The starting design was a 121-residue nanobody directed at an anti-sigma factor antagonist from Heliobacteriaceae. All structures and outcomes here come from prediction, with nothing measured at the bench.

Target: MGRVLELQTRELGSSKVVDIKGEIDGVGLDRFKAGLAEAGDAEGQSVILNFTDVMFISSSGLGALVAFYKQLRAQNRKLIVYGLRDVIRQVFEIVRLNKVMILVDTEEEALKLLEAEE

Starting nanobody: DVQLQESGGGSVQAGGSLTLSCTASGLTVENTVMGWYRQAPGKERELIATILSSGYANYKDSVQGRFIITRDNTGDNTKSTVTLQMNRLKPEDTAVYYCNTLDLKRVKKTWGQGTRVTVSS

Predicted starting complex, target first:
Amino acid sequence: MGRVLELQTRELGSSKVVDIKGEIDGVGLDRFKAGLAEAGDAEGQSVILNFTDVMFISSSGLGALVAFYKQLRAQNRKLIVYGLRDVIRQVFEIVRLNKVMILVDTEEEALKLLEAEE
Amino acid sequence: DVQLQESGGGSVQAGGSLTLSCTASGLTVENTVMGWYRQAPGKERELIATILSSGYANYKDSVQGRFIITRDNTGDNTKSTVTLQMNRLKPEDTAVYYCNTLDLKRVKKTWGQGTRVTVSS
């Protein structure tokens, strides 16, 4: 209940990381979109989303995530999501986002994938 | 409670088209993924299409390009109607088709009663 969605953007190597905490629901949707937009501003940087503290994502939140993925892909930038809790990972699988997005377990894995591309 | 009402099944010759419809009420639309599954005789039920509240759709490869799922939501966030336009039907598409809702917050699926589609050669 009083779970305000929190997003903080930080630099990691040549990439941005967005740390996300809480629920990506109807109340949090605008804040989620704003945080993604902030991370997307730096043209050329790939983006890592830290989902370790994300407890829920709505159908509308998934839609916003897909739109962001398509934006970055159009700019030849990668989107990596890490730390999905089991129930959220199952949702990604049902809607087949695991077939579209790069999903890893840890920040270290995300960074290694981006370094290997370079 | 979620209530589902399906319609549109029937028999058609190969190459024909059918449209299935599913109206779901009692939803929280923004939390709900909708989709269609089918079950052919002797086979397991398989997911063939999903659609998010945003309208973003995904398809199983075997129906990609032939089937089109669309979703219309009411403005009060409680009701959605999903259609499945099935084109260039093949005998292999013969199955019972089930509308499905998944409430992501409750982690709860609701199933329609099933609609029979028969495609004769």

Residues are numbered sequentially along each chain, without an antibody numbering scheme.

The nanobody sat with all three CDR loops on the target. Its Glu30 and Thr32 (CDR1) and Ser53 (CDR2) hydrogen-bonded around target Ser59 and Ser60, at the start of a helix. Binder Val33, Leu52, Tyr56 and Leu102 covered a largely hydrophobic surface of target Leu62, Val66, Lys70, Ile94 and Val95, while binder Asn58 rested on target Arg96. In CDR3, Leu104 lay against target Phe56, Ser58, Ser59 and Val91, and Lys105 formed a salt bridge with target Glu23. Edits always refer to the binder.

## Design 1

The Val33Ile, Ser53Asp, Tyr56Phe and Lys105Arg variant was predicted to bind better than the starting design. Ile33 stayed on target Val95, and Asp53 kept the hydrogen bonds to target Ser59 and Ser60 while fitting closer against them. Binder Phe56, without the hydroxyl, traded target Lys70 for the nonpolar Leu97. Arg105, with its broad charged group, reached target Asp25 as well as Glu23. Binder Asp61 also gained a salt bridge to target Arg96, though binder Thr32 lost its hydrogen bond. No single edit could be credited, and all four entered the current lead.

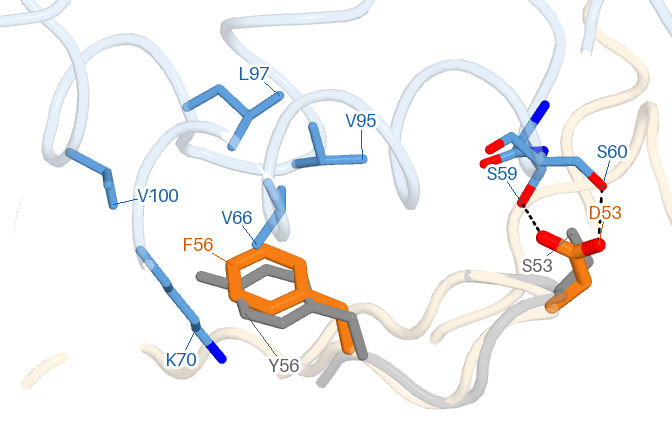
Ser53Asp and Tyr56Phe near target Ser59, Ser60, Val66, Lys70 and Leu97, with old side chains gray, new ones orange and target residues blue. Throughout, dashed lines are the polar contacts of just the one model drawn; a bond that most other predictions lack is treated as absent in the text.

## Design 2

Leu52Met, Asp53Thr, Ser54Thr and Asn58Phe together reduced predicted affinity. Met52 and Phe58 kept their predecessors' partners, target Leu62 and Arg96, and Thr54 gained contact with target Ser60. However, Thr53 no longer bonded to that serine, binder Glu30 lost its backbone bond there despite making new side-chain bonds, and the binder's Asp61 salt bridge broke. These polar losses may have outweighed the gains.

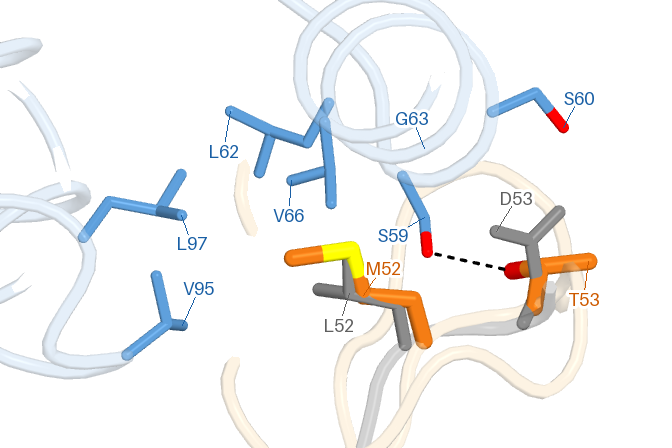
Leu52Met and Asp53Thr beside target Ser59, Ser60 and Leu62.

## Design 3

The Ile33Thr, Leu52Val, Ser54Thr and Leu104Met form was modelled as gripping far less tightly than the current lead. The smaller Thr33 and Val52 only grazed the target, Thr54 remained peripheral, and Met104 retained just target Val91. Binder Glu30 and Asp53 also lost backbone hydrogen bonds. Thinning the hydrophobic core probably unsettled its polar neighbours too.

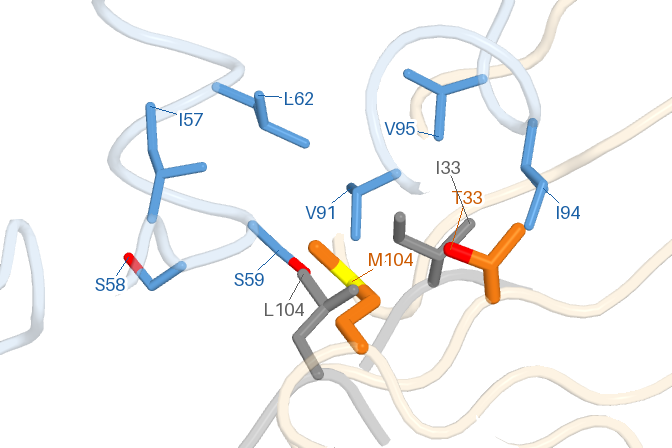
Leu104Met and Ile33Thr near target Ser58, Ser59, Val91 and Val95.

## Design 4

Leu104Thr with Arg105Leu yielded a looser predicted binder. Thr104 gained a hydrogen bond to the backbone of target Ile57, but kept only Val91 of the leucine's partners. Leu105 touched target Asp25 and Phe56 yet, being uncharged, could form no salt bridges. Either loss could have explained the decline.

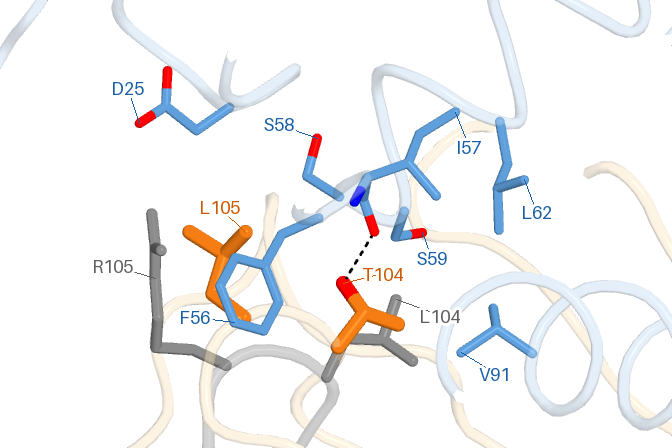
Leu104Thr and Arg105Leu near target Asp25, Phe56, Ile57 and Val91.

## Design 5

Under Ile33Thr and Phe56Asn, predicted affinity fell sharply. The complex could not be placed reliably, so there were no new contacts to read. Both edits put polar groups where hydrophobic side chains had met target Val95, Val66 and Leu97, which plausibly removed much of the footing.

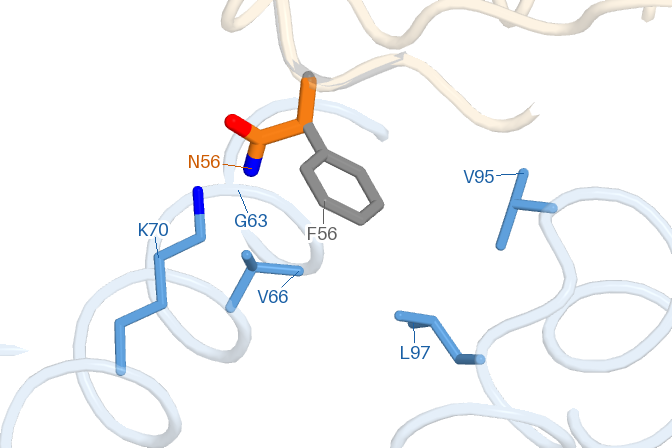
Phe56Asn near target Val66 and Leu97, with the variant laid onto the earlier design's pose.

## Design 6

Asn31Arg with Phe56Leu greatly weakened the modelled interaction. Arg31, like the asparagine, only skimmed the target. Leu56 held target Val66 but lost Leu97, suggesting that it lacked the ring's reach. Binder Glu30 and Asp53 also lost their bonds to the backbone of target Ser60.

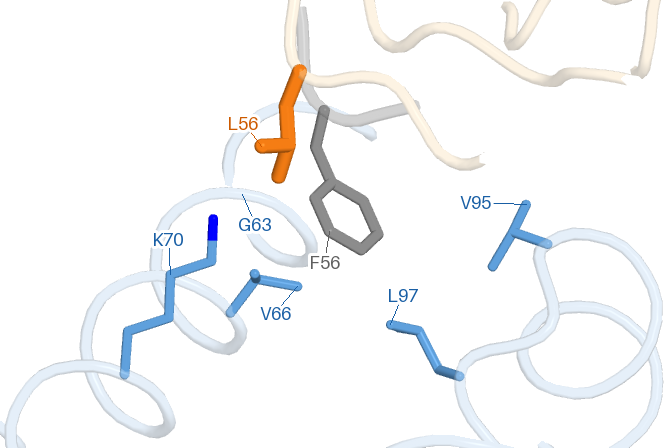
Phe56Leu beside target Val66 and Leu97.

## Design 7

The Val107Met variant was a better predicted binder than the current lead. In CDR3, the valine had hardly reached target Val87, whereas the longer, flexible methionine settled against both Val87 and Val91. This added hydrophobic contact apparently outweighed a lost hydrogen bond between binder Asp53 and target Ser60. Met107 was carried forward.

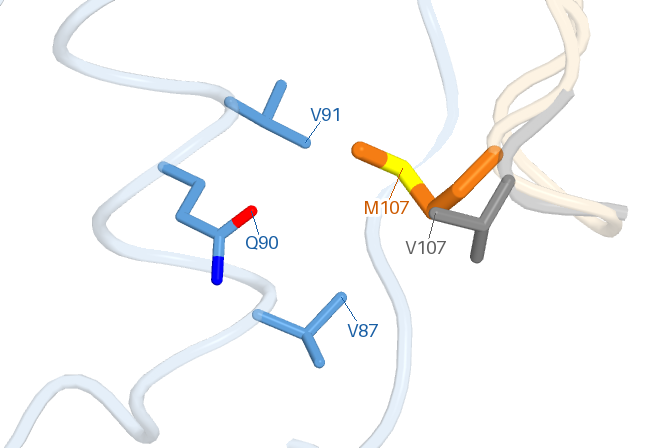
Val107Met beside target Val87, Gln90 and Val91.

## Design 8

Ile33Val, Asp53Ser, Met107Leu and Lys109Gln together lowered predicted affinity steeply. The first two restored starting residues, which still met target Val95 and the Ser59–Ser60 pair, while position 109 stayed clear of the target. Leu107 only brushed the valines that methionine had covered, and binder Phe56 and Asn58 lost contacts around target Val95 to Leu97. The damage may have had several sources.

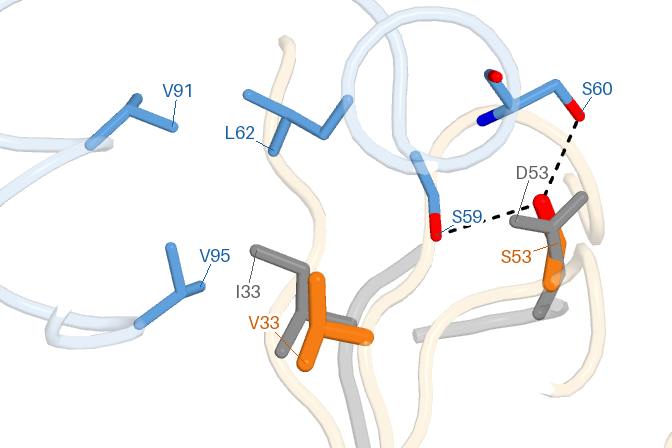
Asp53Ser and Ile33Val near target Ser59, Ser60 and Val95.

## Design 9

The Thr50Ser and Leu52Ile form was expected to hold the target much less tightly. Ser50 gained a hydrogen bond to the backbone of target Ile94, and Ile52 still met target Leu62. Yet binder Glu30 and Asp53 lost their bonds to the backbone of target Ser60. Isoleucine branches closer to the main chain than leucine and may have nudged the loop, though Ser50 could also have contributed.

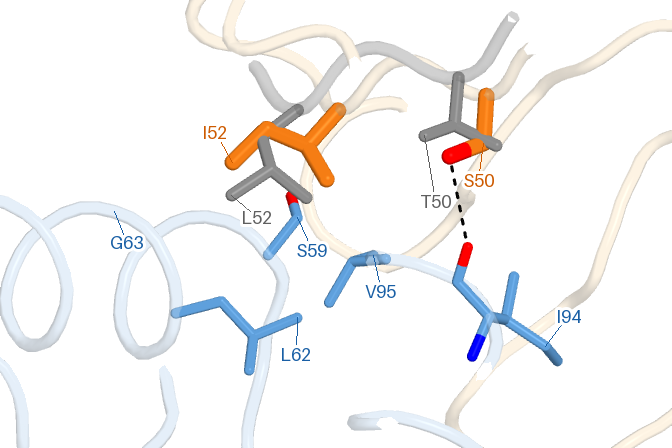
Leu52Ile and Thr50Ser near target Leu62, Ile94 and Val95.

## Design 10

Leu104Trp yielded a far looser binder in the prediction. Tryptophan kept all the leucine's partners and added a hydrogen bond to the backbone of target Ile57. The cost appeared nearby, where binder Glu30 and Asp53 again let go of the backbone of target Ser60. The bulky ring probably wedged that part of the interface apart, a reminder to look beyond the edited residue.

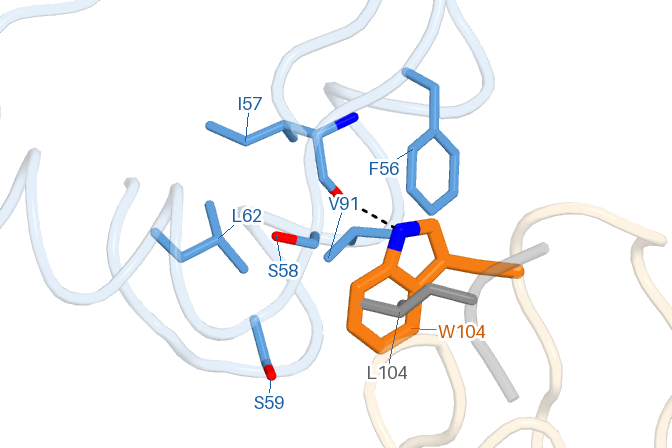
Leu104Trp among target Phe56, Ile57, Ser58, Ser59 and Val91.

## Design 11

Under Asn31Asp, predicted affinity held about steady. Both side chains made only glancing contact with target Phe56, Ser58 and Ser59, so the new charge seemingly had little to act on. The current lead stayed unchanged.

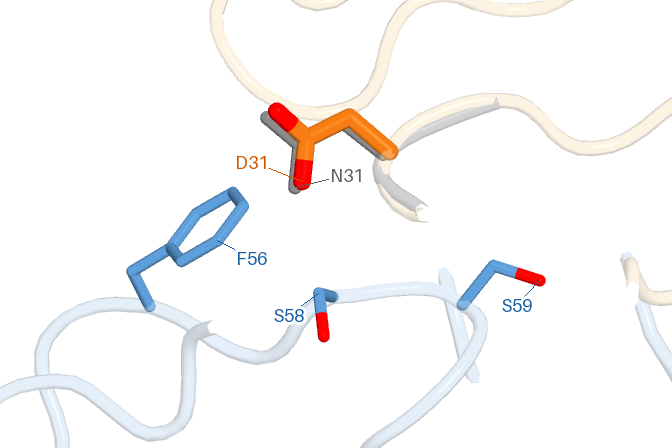
Asn31Asp near target Phe56, Ser58 and Ser59.

## Design 12

Thr32Ser with Leu104Thr weakened the predicted interaction. Ser32 gained a backbone hydrogen bond to target Ser59, and binder Asp53 regained a bond to target Ser60. Thr104, however, scarcely touched the site that leucine had filled. As in design 4, extra hydrogen bonding did not seem to repay lost packing.

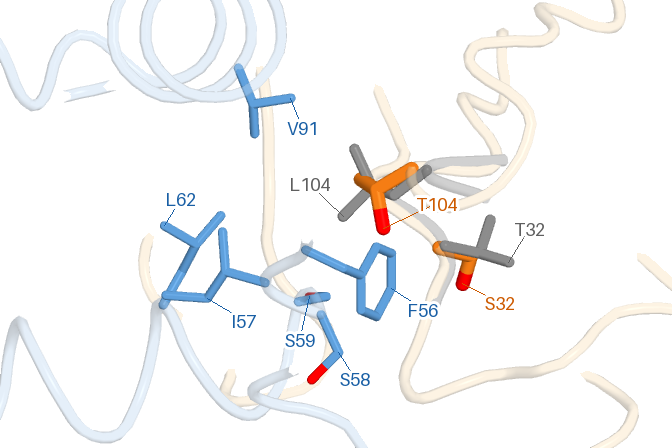
Leu104Thr and Thr32Ser near target Phe56, Ser58, Ser59 and Val91.

## Design 13

The Asn31His, Asp53Tyr, Phe56Tyr and Leu102Asn variant was a far worse predicted binder, and its pose shifted. His31, Tyr53 and Asn102 had no stable partners, Tyr56 merely grazed target Gln90, and binder Met107 left its valines. Tyr56 had been compatible with the starting pose, so the bulky replacement for Asp53 was a likelier cause, though it was not tested alone.

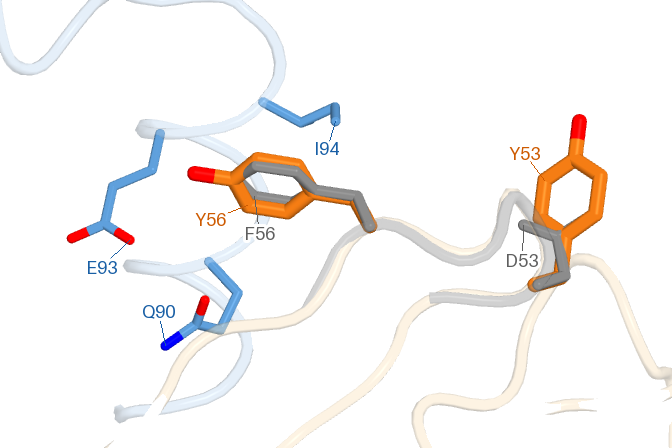
Phe56Tyr and Asp53Tyr with target Gln90, Glu93 and Ile94, the old binder laid onto the new pose.

## Design 14

Asn31Asp with Asn58Ser enhanced predicted affinity. Asp31 remained peripheral, and binder Ser58 kept the asparagine's hydrogen bond to the backbone of target Val95 and its contact with Arg96. Binder Tyr59 gained a backbone hydrogen bond to target Arg96, and binder Thr50 took over from Leu102 against target Ile94. Since Asn31Asp alone had been neutral, the gain probably came from the smaller serine letting CDR2 settle closer. Both edits joined the current lead.

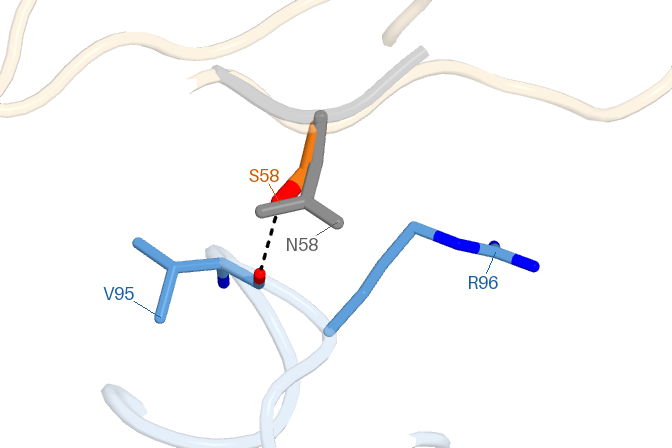
Asn58Ser beside target Val95 and Arg96.

## Design 15

The Leu102Gly form gripped less tightly in the model. The leucine had by now only brushed target Ile94, and glycine made no lasting contact. Binder Leu104 also lost target Ser59, and binder Met107 lost target Val91, suggesting that Leu102 helped hold CDR3 in shape.

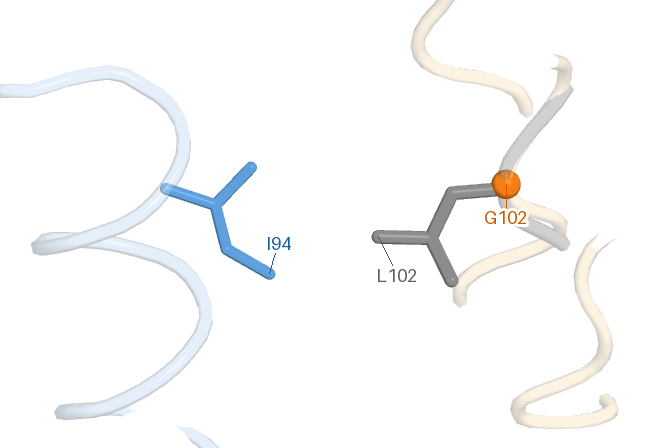
Leu102Gly near target Ile94.

## Design 16

Leu52Phe yielded a looser predicted binder than the current lead. The ring added target Gly63 and Val95 to the existing Leu62 contact, but its neighbours rearranged. Binder Thr50, Phe56 and Ser58 lost their packing against target Ile94, Leu97 and Arg96, respectively. Despite new contacts elsewhere, the ring apparently crowded CDR2.

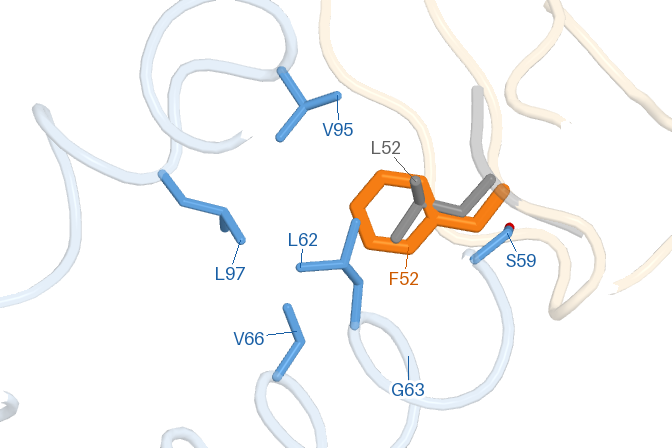
Leu52Phe among target Leu62, Gly63, Val95 and Leu97.

## Design 17

Under Asp31Gly and Tyr59Lys, predicted affinity went down. Gly31 lost even the aspartate's light contact, and Lys59 lacked the tyrosine's backbone bond to target Arg96. Binder Glu30 exchanged its backbone bond with target Ser60 for a hydrogen bond to target Ser58. Glycine may have loosened CDR1, or lysine may have been repelled by the arginine.

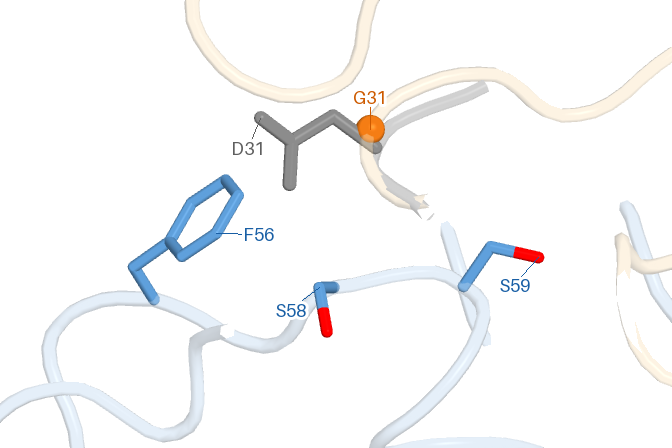
Asp31Gly near target Phe56, Ser58 and Ser59.

## What this target wants

Design 14 was the best overall, with a confidently modelled interface and far better predicted binding than the start. It carried Asn31Asp, Val33Ile, Ser53Asp, Tyr56Phe, Asn58Ser, Lys105Arg and Val107Met.

Final nanobody: DVQLQESGGGSVQAGGSLTLSCTASGLTVEDTIMGWYRQAPGKERELIATILDSGFASYKDSVQGRFIITRDNTGDNTKSTVTLQMNRLKPEDTAVYYCNTLDLRRMKKTWGQGTRVTVSS

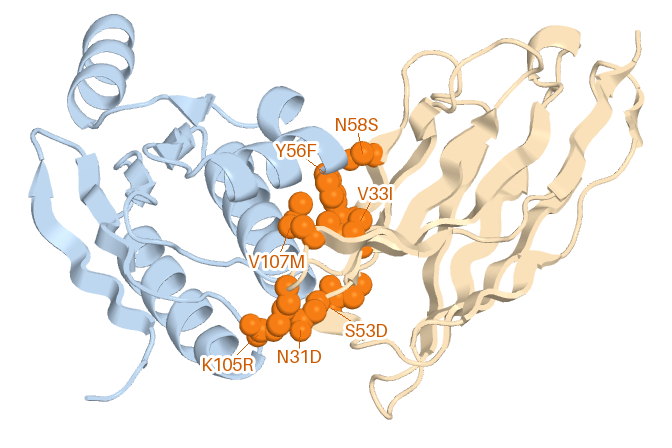
The final complex, with the target pale blue, the binder pale orange and side chains that differ from the start as orange spheres.

The predictions favored hydrophobic side chains sized to their sites: binder Ile33 on target Val95, Leu52 on Leu62, Phe56 across Val66 and Leu97, Leu104 between Phe56 and Val91, and Met107 on Val87 and Val91. Binder Leu102 appeared to support CDR3.

Around that core, they favored the backbone of binder Glu30 and a compact polar residue, Asp53, bonding to target Ser59 and Ser60. Toward target Arg96, they favored a small Ser58, with Tyr59 and the acidic Asp61 on the binder. Target Glu23 and Asp25 were best matched by a positive charge, binder Arg105.

They disfavored larger rings at binder positions 52 and 104 and glycine at 102. Designs with polar replacements at 33, 56 or 104 also fared poorly, although those edits never came alone. Above all, they disfavored gaining a local contact at the expense of the hydrogen bonds to the backbone of target Ser60.